# Edits to a minibinder against a DUF721 domain-containing protein

The target is a DUF721 domain-containing protein from Acidimicrobiales, and the binder is a 64-residue minibinder.

Target sequence: MTWESSYNKKKQPQKINTLLNSLMHKLAGTSTDEIDQIFENWVSIIGEKLAEYSRPTHIKNNCLYIQVDDSAVAKELQWRNENIIEKINTTLPNTSIKETKIRLKKEN
Starting binder sequence: HMSKKEIRKELRELRRSLREYKRDFEDYVRRNPKVSEEEIKEFKKTYKRLNRHAQFIQNYLNDD

In silico complex, binder last:
Amino acid sequence: MTWESSYNKKKQPQKINTLLNSLMHKLAGTSTDEIDQIFENWVSIIGEKLAEYSRPTHIKNNCLYIQVDDSAVAKELQWRNENIIEKINTTLPNTSIKETKIRLKKEN
Amino acid sequence: HMSKKEIRKELRELRRSLREYKRDFEDYVRRNPKVSEEEIKEFKKTYKRLNRHAQFIQNYLNDD
């Protein structure tokens, strides 16, 4: 039994997770488990070098949005779009992701 | 169902609950010097994961 399991407060971490999962499902049709799988497998999906300069941000309309640090990374990921989608579907067979969109990180 | 305004309100309440969860864990550690490094590590992993989920929802809401 962990501290979280014995912790009897109004908003236990499990209850917080359940509410977050419910909101994520209602908004984006995805789950917290799907988000966790994407993060845990990010290097496998993107490749080690490019994964260092990119991260997933959200899912909207079956599209995974990816923030990148500079335009060179953006161009490389755009060229690899079909490979990335294939890797996502192979790694996460229950995912609904059909496309990706690349957004450059804002520095202000 | 829920409007974006209602979802933003719910997310703010959940983020407040996350801050309370962290504060309460810190109090727990302070009062229980025998808390293991493993238990602290698992708390940090859980806290990071929950904040990540909240940020995904926030990013979704901001994408309009």

No binding has been measured for anything described here; the structures and the effects of every edit are computed predictions.

1. In the second helix of the starting design, what does the edit leucine 61 to phenylalanine do? The mutant is inferior by the score, so the starting design remains the incumbent, the best design so far. Leu61 only grazes the target's Leu27, and Phe61 makes no lasting contact with the target at all. Elsewhere, the binder's Glu13 and Tyr21 pick up Leu19 and Ile16, but the binder's Leu50 loses Pro13, Asn17 and Leu20. A likely reason is size: the bulkier ring finds no place of its own on the target.

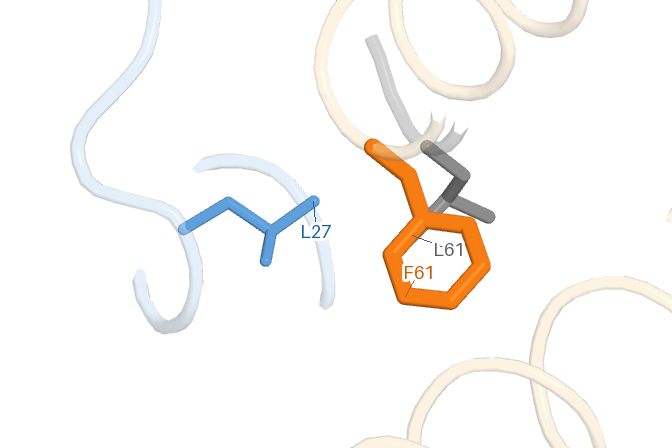
Close-up of leucine 61 to phenylalanine, with the old side chain in gray, the new one in orange and the target's Leu27 in blue. Throughout, dashed lines are the polar contacts of just the one model drawn; some don't hold up in repeat predictions, and the text doesn't count them.

2. Also in the second helix, how does the design respond to phenylalanine 56 to leucine? This edit is predicted to weaken binding, and Phe56 stays. Phe56 lies against Met24, Ile35, Phe39, Pro56, Thr57 and His58 of the target, whereas Leu56 keeps only Met24, Ile35 and His58. Around it, the binder's Arg49 loses its salt bridge with Asp36, while Asp63 trades a backbone hydrogen bond to Lys60 for a salt bridge with the same residue. The smaller, non-aromatic side chain probably covers too little of this broad, mostly greasy patch.

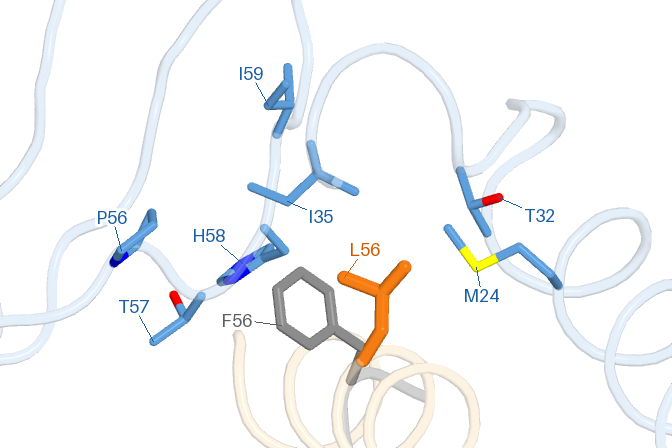
Close-up of phenylalanine 56 to leucine, with the target's Met24, Thr32, Ile35, Pro56, Thr57, His58 and Ile59.

3. What follows from arginine 52 to tryptophan, again in the second helix? The mutant is predicted to bind much more weakly, so Arg52 is kept. In the incumbent, Arg52 forms a salt bridge with the target's Asp36 and rests against Phe39. The model cannot place Trp52 with confidence, so its new contacts are unknown. The loss of a positive charge opposite Asp36 is a plausible cause, since tryptophan is uncharged.

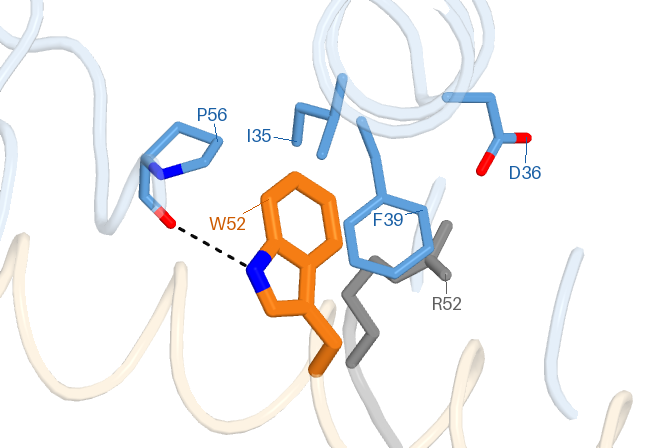
Close-up of arginine 52 to tryptophan, with the target's Ile35, Asp36, Phe39 and Pro56.

4. In the first helix, what is the effect of leucine 18 to glycine? By the score the mutant is far inferior, and the incumbent is unchanged. Leu18 sits against the target's Ile16; Gly18, with no side chain to offer, has no lasting contact. The binder's Tyr21 gains a hydrogen bond to Trp3, and its Glu42 gains one to the backbone of the target's Glu4, but Tyr21 and Leu50 both lose Pro13, and Leu50 also loses Asn17. The missing greasy side chain is the likeliest reason, though glycine also tends to loosen a helix.

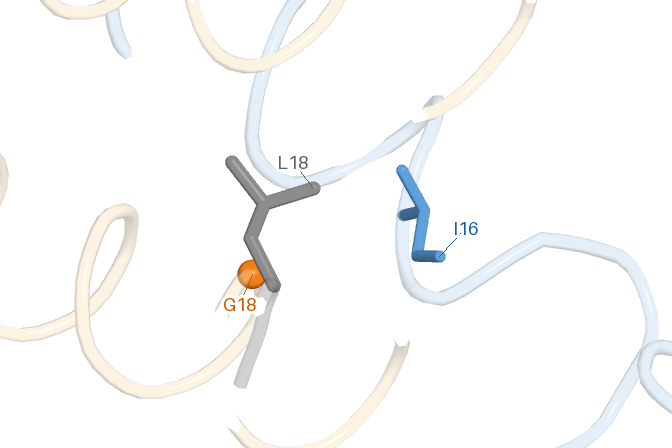
Close-up of leucine 18 to glycine, with the target's Ile16.

5. How does histidine 53 to asparagine, in the second helix, compare? It is predicted to strengthen binding, and the mutant becomes the incumbent, carrying Asn53 forward. His53 touches Leu20, Thr32 and Ile35 and hydrogen-bonds to the target's Asp36. Asn53 keeps that hydrogen bond and Thr32, gives up Leu20 and Ile35, and reaches Met24. Farther off, the binder's Tyr21 gains Gln12 and Tyr28 gains Tyr7. Asparagine may suit the spot because it is smaller yet still polar enough to serve Asp36.

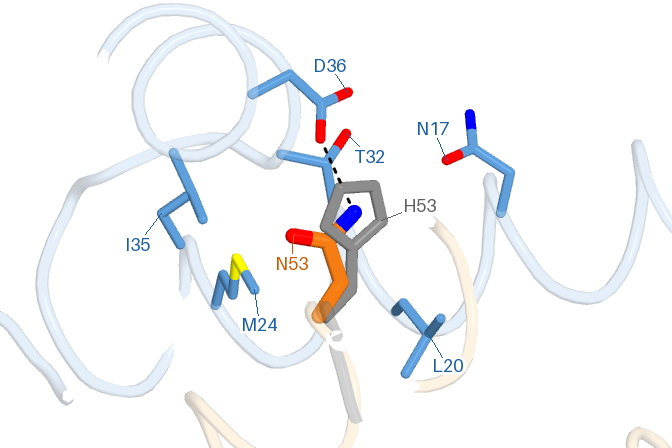
Close-up of histidine 53 to asparagine, with the target's Asn17, Leu20, Met24, Thr32, Ile35 and Asp36.

6. What if three edits arrive together: leucine 18 to glutamine and tyrosine 28 to leucine in the first helix, and asparagine 53 to aspartate in the second? The triple mutant is predicted to bind far more weakly than the incumbent, which stays in place. Before the edits, Leu18 meets Ile16, Tyr28 meets Trp3 and Tyr7, and Asn53 meets Met24 and Thr32 while hydrogen-bonding to Asp36. None of the three new side chains is placed with confidence. Aspartate would bring a negative charge near the target's Asp36, and glutamine would put a polar group by Ile16, but the trial cannot say how much either matters.

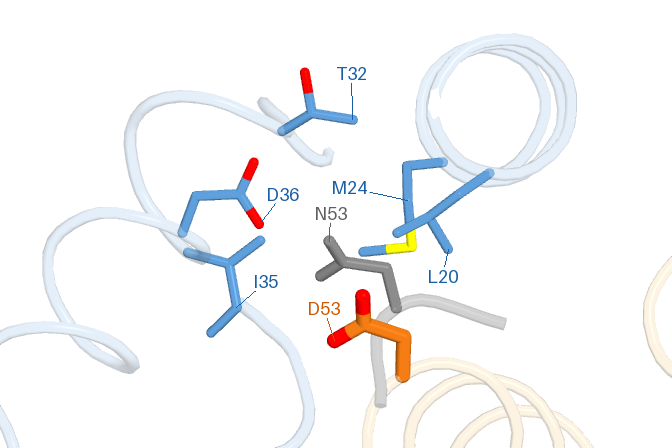
Close-up of asparagine 53 to aspartate, with the target's Leu20, Met24, Thr32, Ile35 and Asp36.

7. Does aspartate 27 to arginine, a reversal of charge in the first helix, change the picture? Hardly: the mutant scores about level with the incumbent, and Asp27 is retained. Neither Asp27 nor Arg27 has a lasting contact with the target. The one change noted elsewhere is a hydrogen bond from the backbone of the binder's Ser17 to Gln12. The position seems to lie outside the working interface, which would explain why even a swapped charge counts for little.

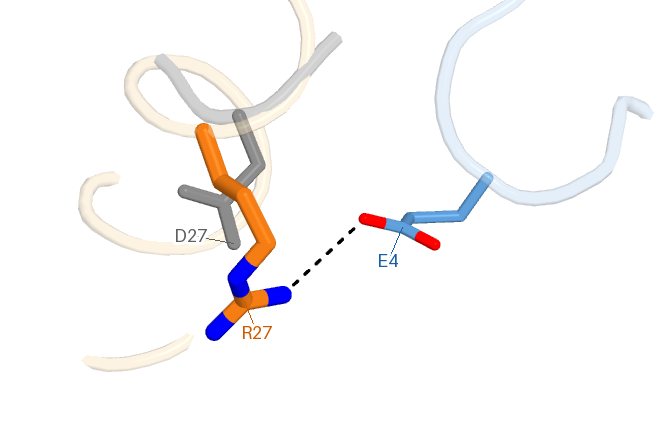
Close-up of aspartate 27 to arginine, with the target's Glu4.

8. What comes of combining methionine 2 to glutamine in the leading loop with glutamate 39 to alanine and leucine 50 to phenylalanine in the second helix? The combination is inferior by the score, and none of its edits is carried forward. Met2 rests on the target's Lys26, a contact Gln2 lacks. Residue 39 makes only a marginal touch with Trp3 either way. Leu50 meets Pro13, Ile16, Asn17 and Leu20, and Phe50 keeps all but Asn17. Two small gains, Asn53 with Leu20 and Phe56 with Met24, do not rescue the design. Because the edits came together, the blame cannot be assigned.

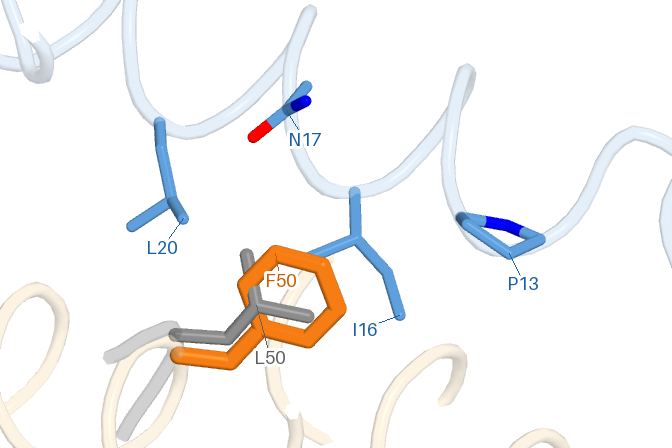
Close-up of leucine 50 to phenylalanine, with the target's Pro13, Ile16, Asn17 and Leu20.

9. In the loop between the helices, what does asparagine 32 to aspartate bring? It is predicted to leave binding about where it was, and the incumbent keeps Asn32. Asn32 has no lasting contact with the target, while Asp32 places a negative charge close to the target's Glu4, also negative. Like charges repel, but here the effect appears too small to register.

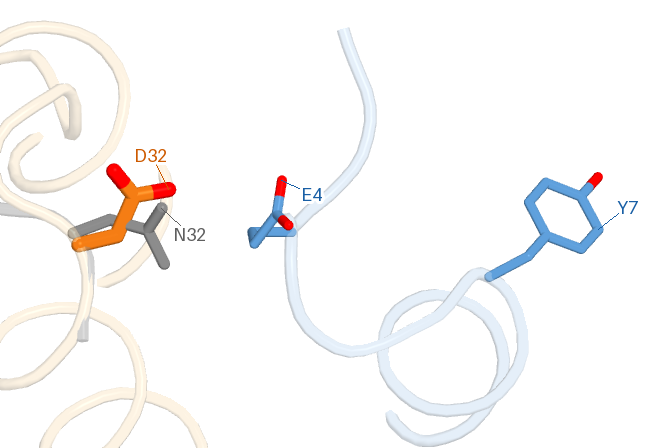
Close-up of asparagine 32 to aspartate, with the target's Glu4 and Tyr7.

10. Would phenylalanine 25 to tryptophan, in the first helix, alter the result? The score shows essentially no difference, so Phe25 remains. Phe25 has only a marginal touch with the target's Trp3, and the larger Trp25 settles firmly against it. The binder's Tyr28 also gains Thr2 and a hydrogen bond to the backbone of Met1, while Leu50 loses Leu20. The contacts alone would suggest a gain, and they do not show why none appears.

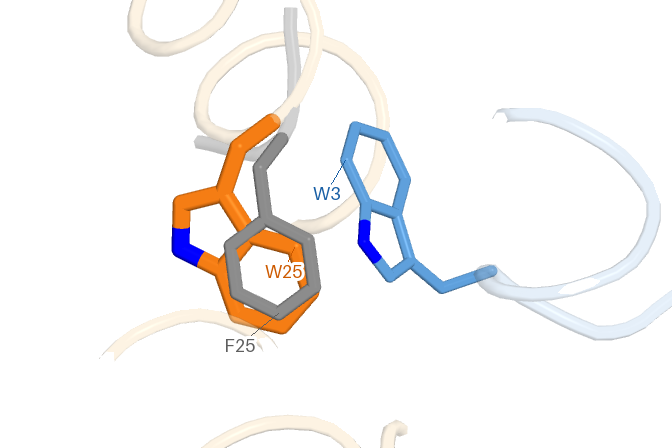
Close-up of phenylalanine 25 to tryptophan, with the target's Trp3.

11. Toward the end of the second helix, what does tyrosine 60 to tryptophan do? The mutant is predicted to bind more tightly and becomes the incumbent, now carrying Asn53 and Trp60. Both side chains hydrogen-bond to the backbone of the target's Leu27 and lie against Leu27 and Lys60. Trp60 gives up Ala28 and Ile59, but its own backbone gains a hydrogen bond to Lys60. Elsewhere, Met2 reaches Leu23 and Phe56 reaches Met24. Tryptophan may do well because it is a larger aromatic that can still hydrogen-bond.

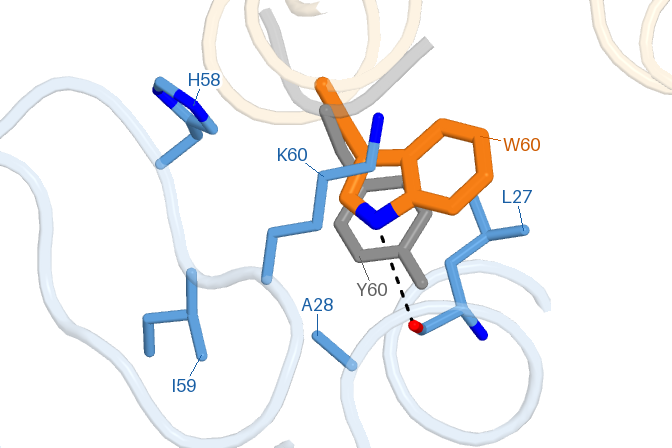
Close-up of tyrosine 60 to tryptophan, with the target's Leu27, Ala28, His58, Ile59 and Lys60.

12. In the first helix, how does leucine 14 to methionine fare? It is inferior by the score, and Leu14 stays. Leu14 touches the target's Ile16, Leu19 and Leu20; Met14 keeps the two leucines and loses Ile16. The binder's Glu10 also parts from Leu23, and its Tyr21 from Gln12. Methionine is greasy too, so polarity is not the issue; its slimmer, more flexible chain may simply fill the space less well.

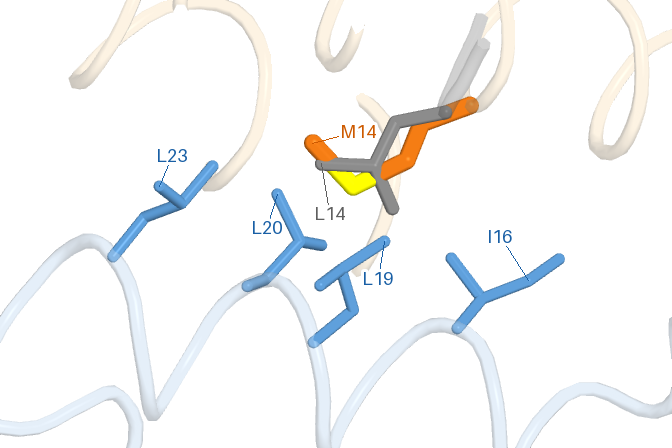
Close-up of leucine 14 to methionine, with the target's Ile16, Leu19, Leu20 and Leu23.

13. What about phenylalanine 56 to methionine, a second substitution at that position? The mutant is predicted to bind much more weakly, and Phe56 is kept again. Phe56 now spans Met24, Ile35, Phe39, Pro56, Thr57, His58 and Ile59; Met56 holds on to Ile35, Phe39, Thr57 and His58. Trp60 gains His58 and a hydrogen bond to the backbone of Ile59, and Leu61 gains Leu27, but Met2 and Ile57 lose Leu23 and Asn53 loses Met24. As with leucine, the loss of the aromatic ring is a reasonable explanation, although the contacts do not account for so large a drop.

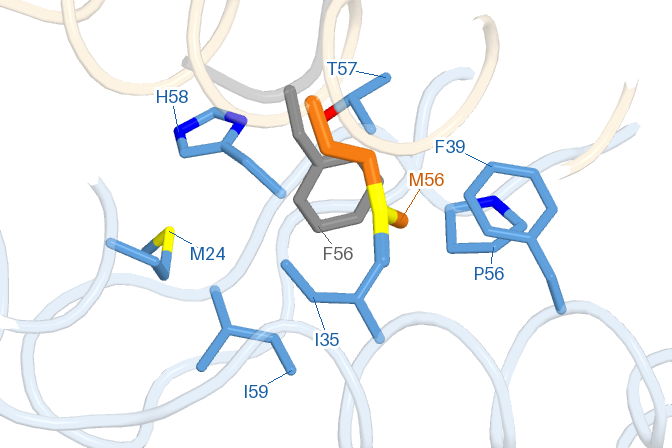
Close-up of phenylalanine 56 to methionine, with the target's Met24, Ile35, Phe39, Pro56, Thr57, His58 and Ile59.

14. What is the joint effect of isoleucine 7 to valine and aspartate 24 to asparagine in the first helix, with aspartate 63 to histidine in the closing loop? Together they are predicted to strengthen binding, and the triple mutant becomes the incumbent with all three edits. Val7 keeps Ile7's contact with Leu27. Asp24 only brushes Gln12, whereas Asn24 hydrogen-bonds to Gln12 and to the backbone of Ser6, and also touches Tyr7. Asp63 hydrogen-bonds to His58 and forms a salt bridge with Arg103; His63 gives up the salt bridge but hydrogen-bonds to both residues and adds Tyr65. Some contacts fade elsewhere, including Asn53 with Thr32 and Phe56 with Met24. This trial alone cannot divide the credit.

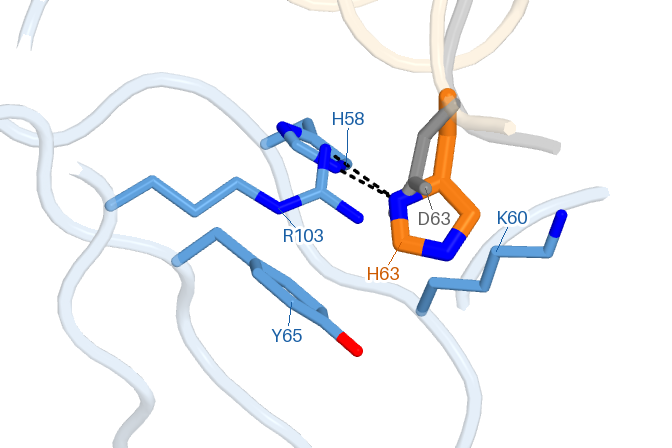
Close-up of aspartate 63 to histidine, with the target's His58, Lys60, Tyr65 and Arg103.

15. Taken alone, what does asparagine 24 to aspartate, which restores the original residue, do to the new incumbent? The two are practically tied by the score, and Asn24 stays. Asp24 retains Ser6, Tyr7 and the hydrogen bond to Gln12, but lacks the one to the backbone of Ser6. The binder's Glu42 gains a salt bridge with Lys9. Either polar residue seems acceptable here, so the previous gain probably owes little to position 24; valine 7 and histidine 63 remain unseparated.

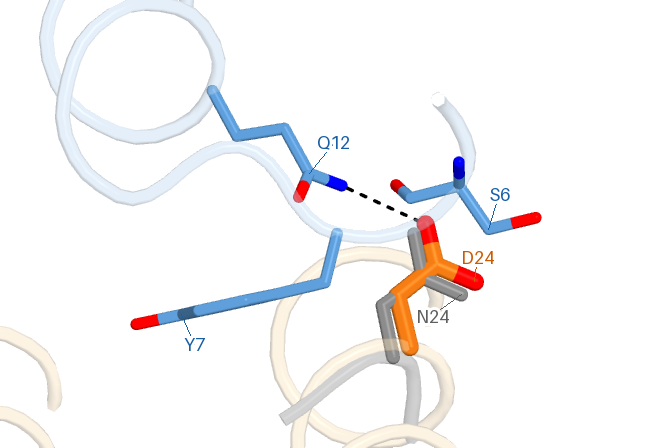
Close-up of asparagine 24 to aspartate, with the target's Ser6, Tyr7 and Gln12.

16. What does leucine 18 to serine do in the first helix? This mutant is predicted to bind more weakly, and Leu18 is retained. Leu18 lies against the target's Ile16, which Ser18 scarcely reaches. The binder's Tyr21 and Phe25 shift onto Trp3, and Tyr21 gives up Tyr7, Gln12 and Ile16. Serine is small and polar, a poor match for a greasy isoleucine, and that probably explains the loss.

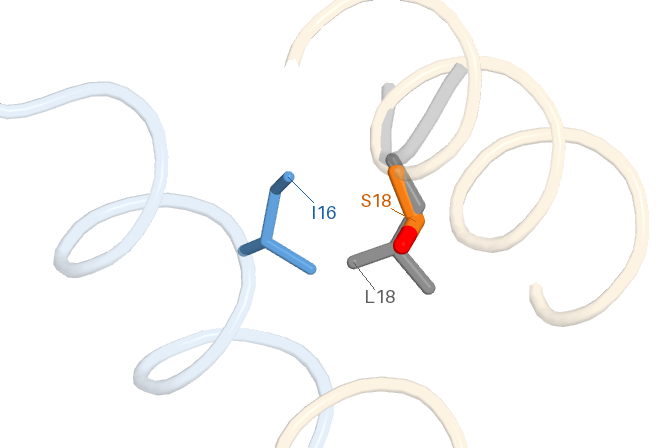
Close-up of leucine 18 to serine, with the target's Ile16.

17. And leucine 14 to arginine, in the same helix? The mutant is inferior by the score, leaving the incumbent as it was. Arg14 still touches Leu19 and Leu20 but, like methionine before it, loses Ile16. The binder's Val7 and Leu11 gain Leu23, and Arg52 gains a salt bridge with Glu40, yet Asn53 loses Leu20, Met24 and its hydrogen bond to Asp36. A charged side chain among greasy neighbors is a likely cause.

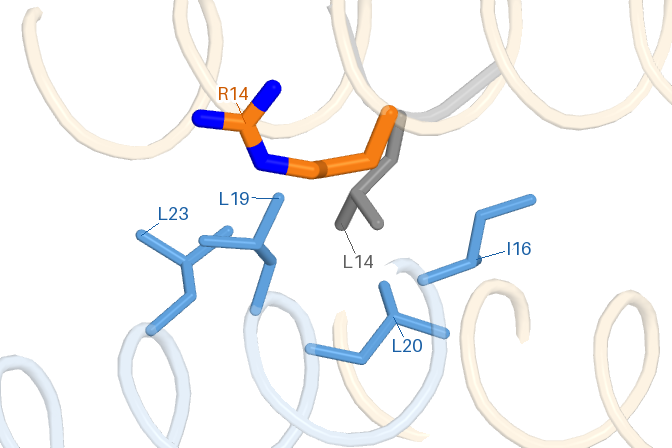
Close-up of leucine 14 to arginine, with the target's Ile16, Leu19, Leu20 and Leu23.

The overall best is therefore the mutant from the fourteenth trial, which carries valine 7, asparagine 24, asparagine 53, tryptophan 60 and histidine 63. It is predicted to bind far more tightly than the starting design.

Final binder sequence: HMSKKEVRKELRELRRSLREYKRNFEDYVRRNPKVSEEEIKEFKKTYKRLNRNAQFIQNWLNHD

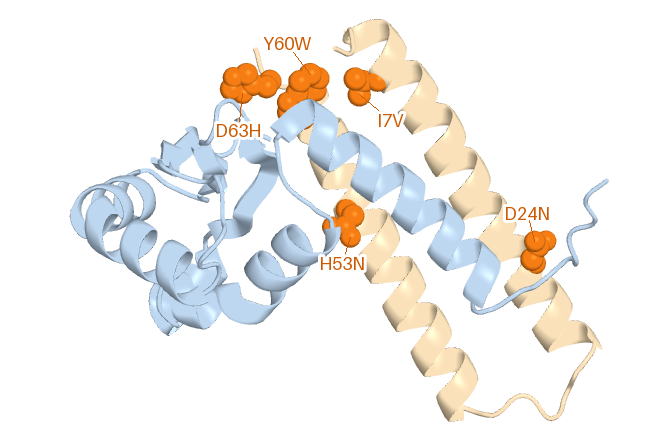
The whole final complex, with the target in pale blue, the binder in pale orange and the side chains that differ from the start as orange spheres.

What does this target want from a binder? The predictions favor a greasy first helix, with leucine at 14 and 18 against the target's Ile16, Leu19 and Leu20. Glycine or serine at 18, and methionine or arginine at 14, all fare worse. On the second helix, position 56 calls for phenylalanine, whose ring covers the patch from Ile35 and Phe39 to Ile59; leucine and methionine are both poorer there.

The target's Asp36 calls for polar or positive partners. Arg52 is best left alone, at least in preference to tryptophan, and asparagine is favored over histidine at 53. Aspartate at 53 looks risky beside Asp36, but it was tried only alongside other edits. At 60, tryptophan is preferred to tyrosine, next to Leu27 and Lys60. Histidine at 63 is promising near His58, Tyr65 and Arg103, though its share of the gain is not separated from that of valine 7.

Positions 24, 25, 27 and 32 tolerate the changes tried, so they offer little leverage. The things to avoid are small or polar side chains facing Ile16, loss of the ring at 56, loss of the charge at 52, and phenylalanine at 61. The edits at 2, 39 and 50 were tested only as a group, so the safest reading is to leave that trio unchanged until each is tried alone.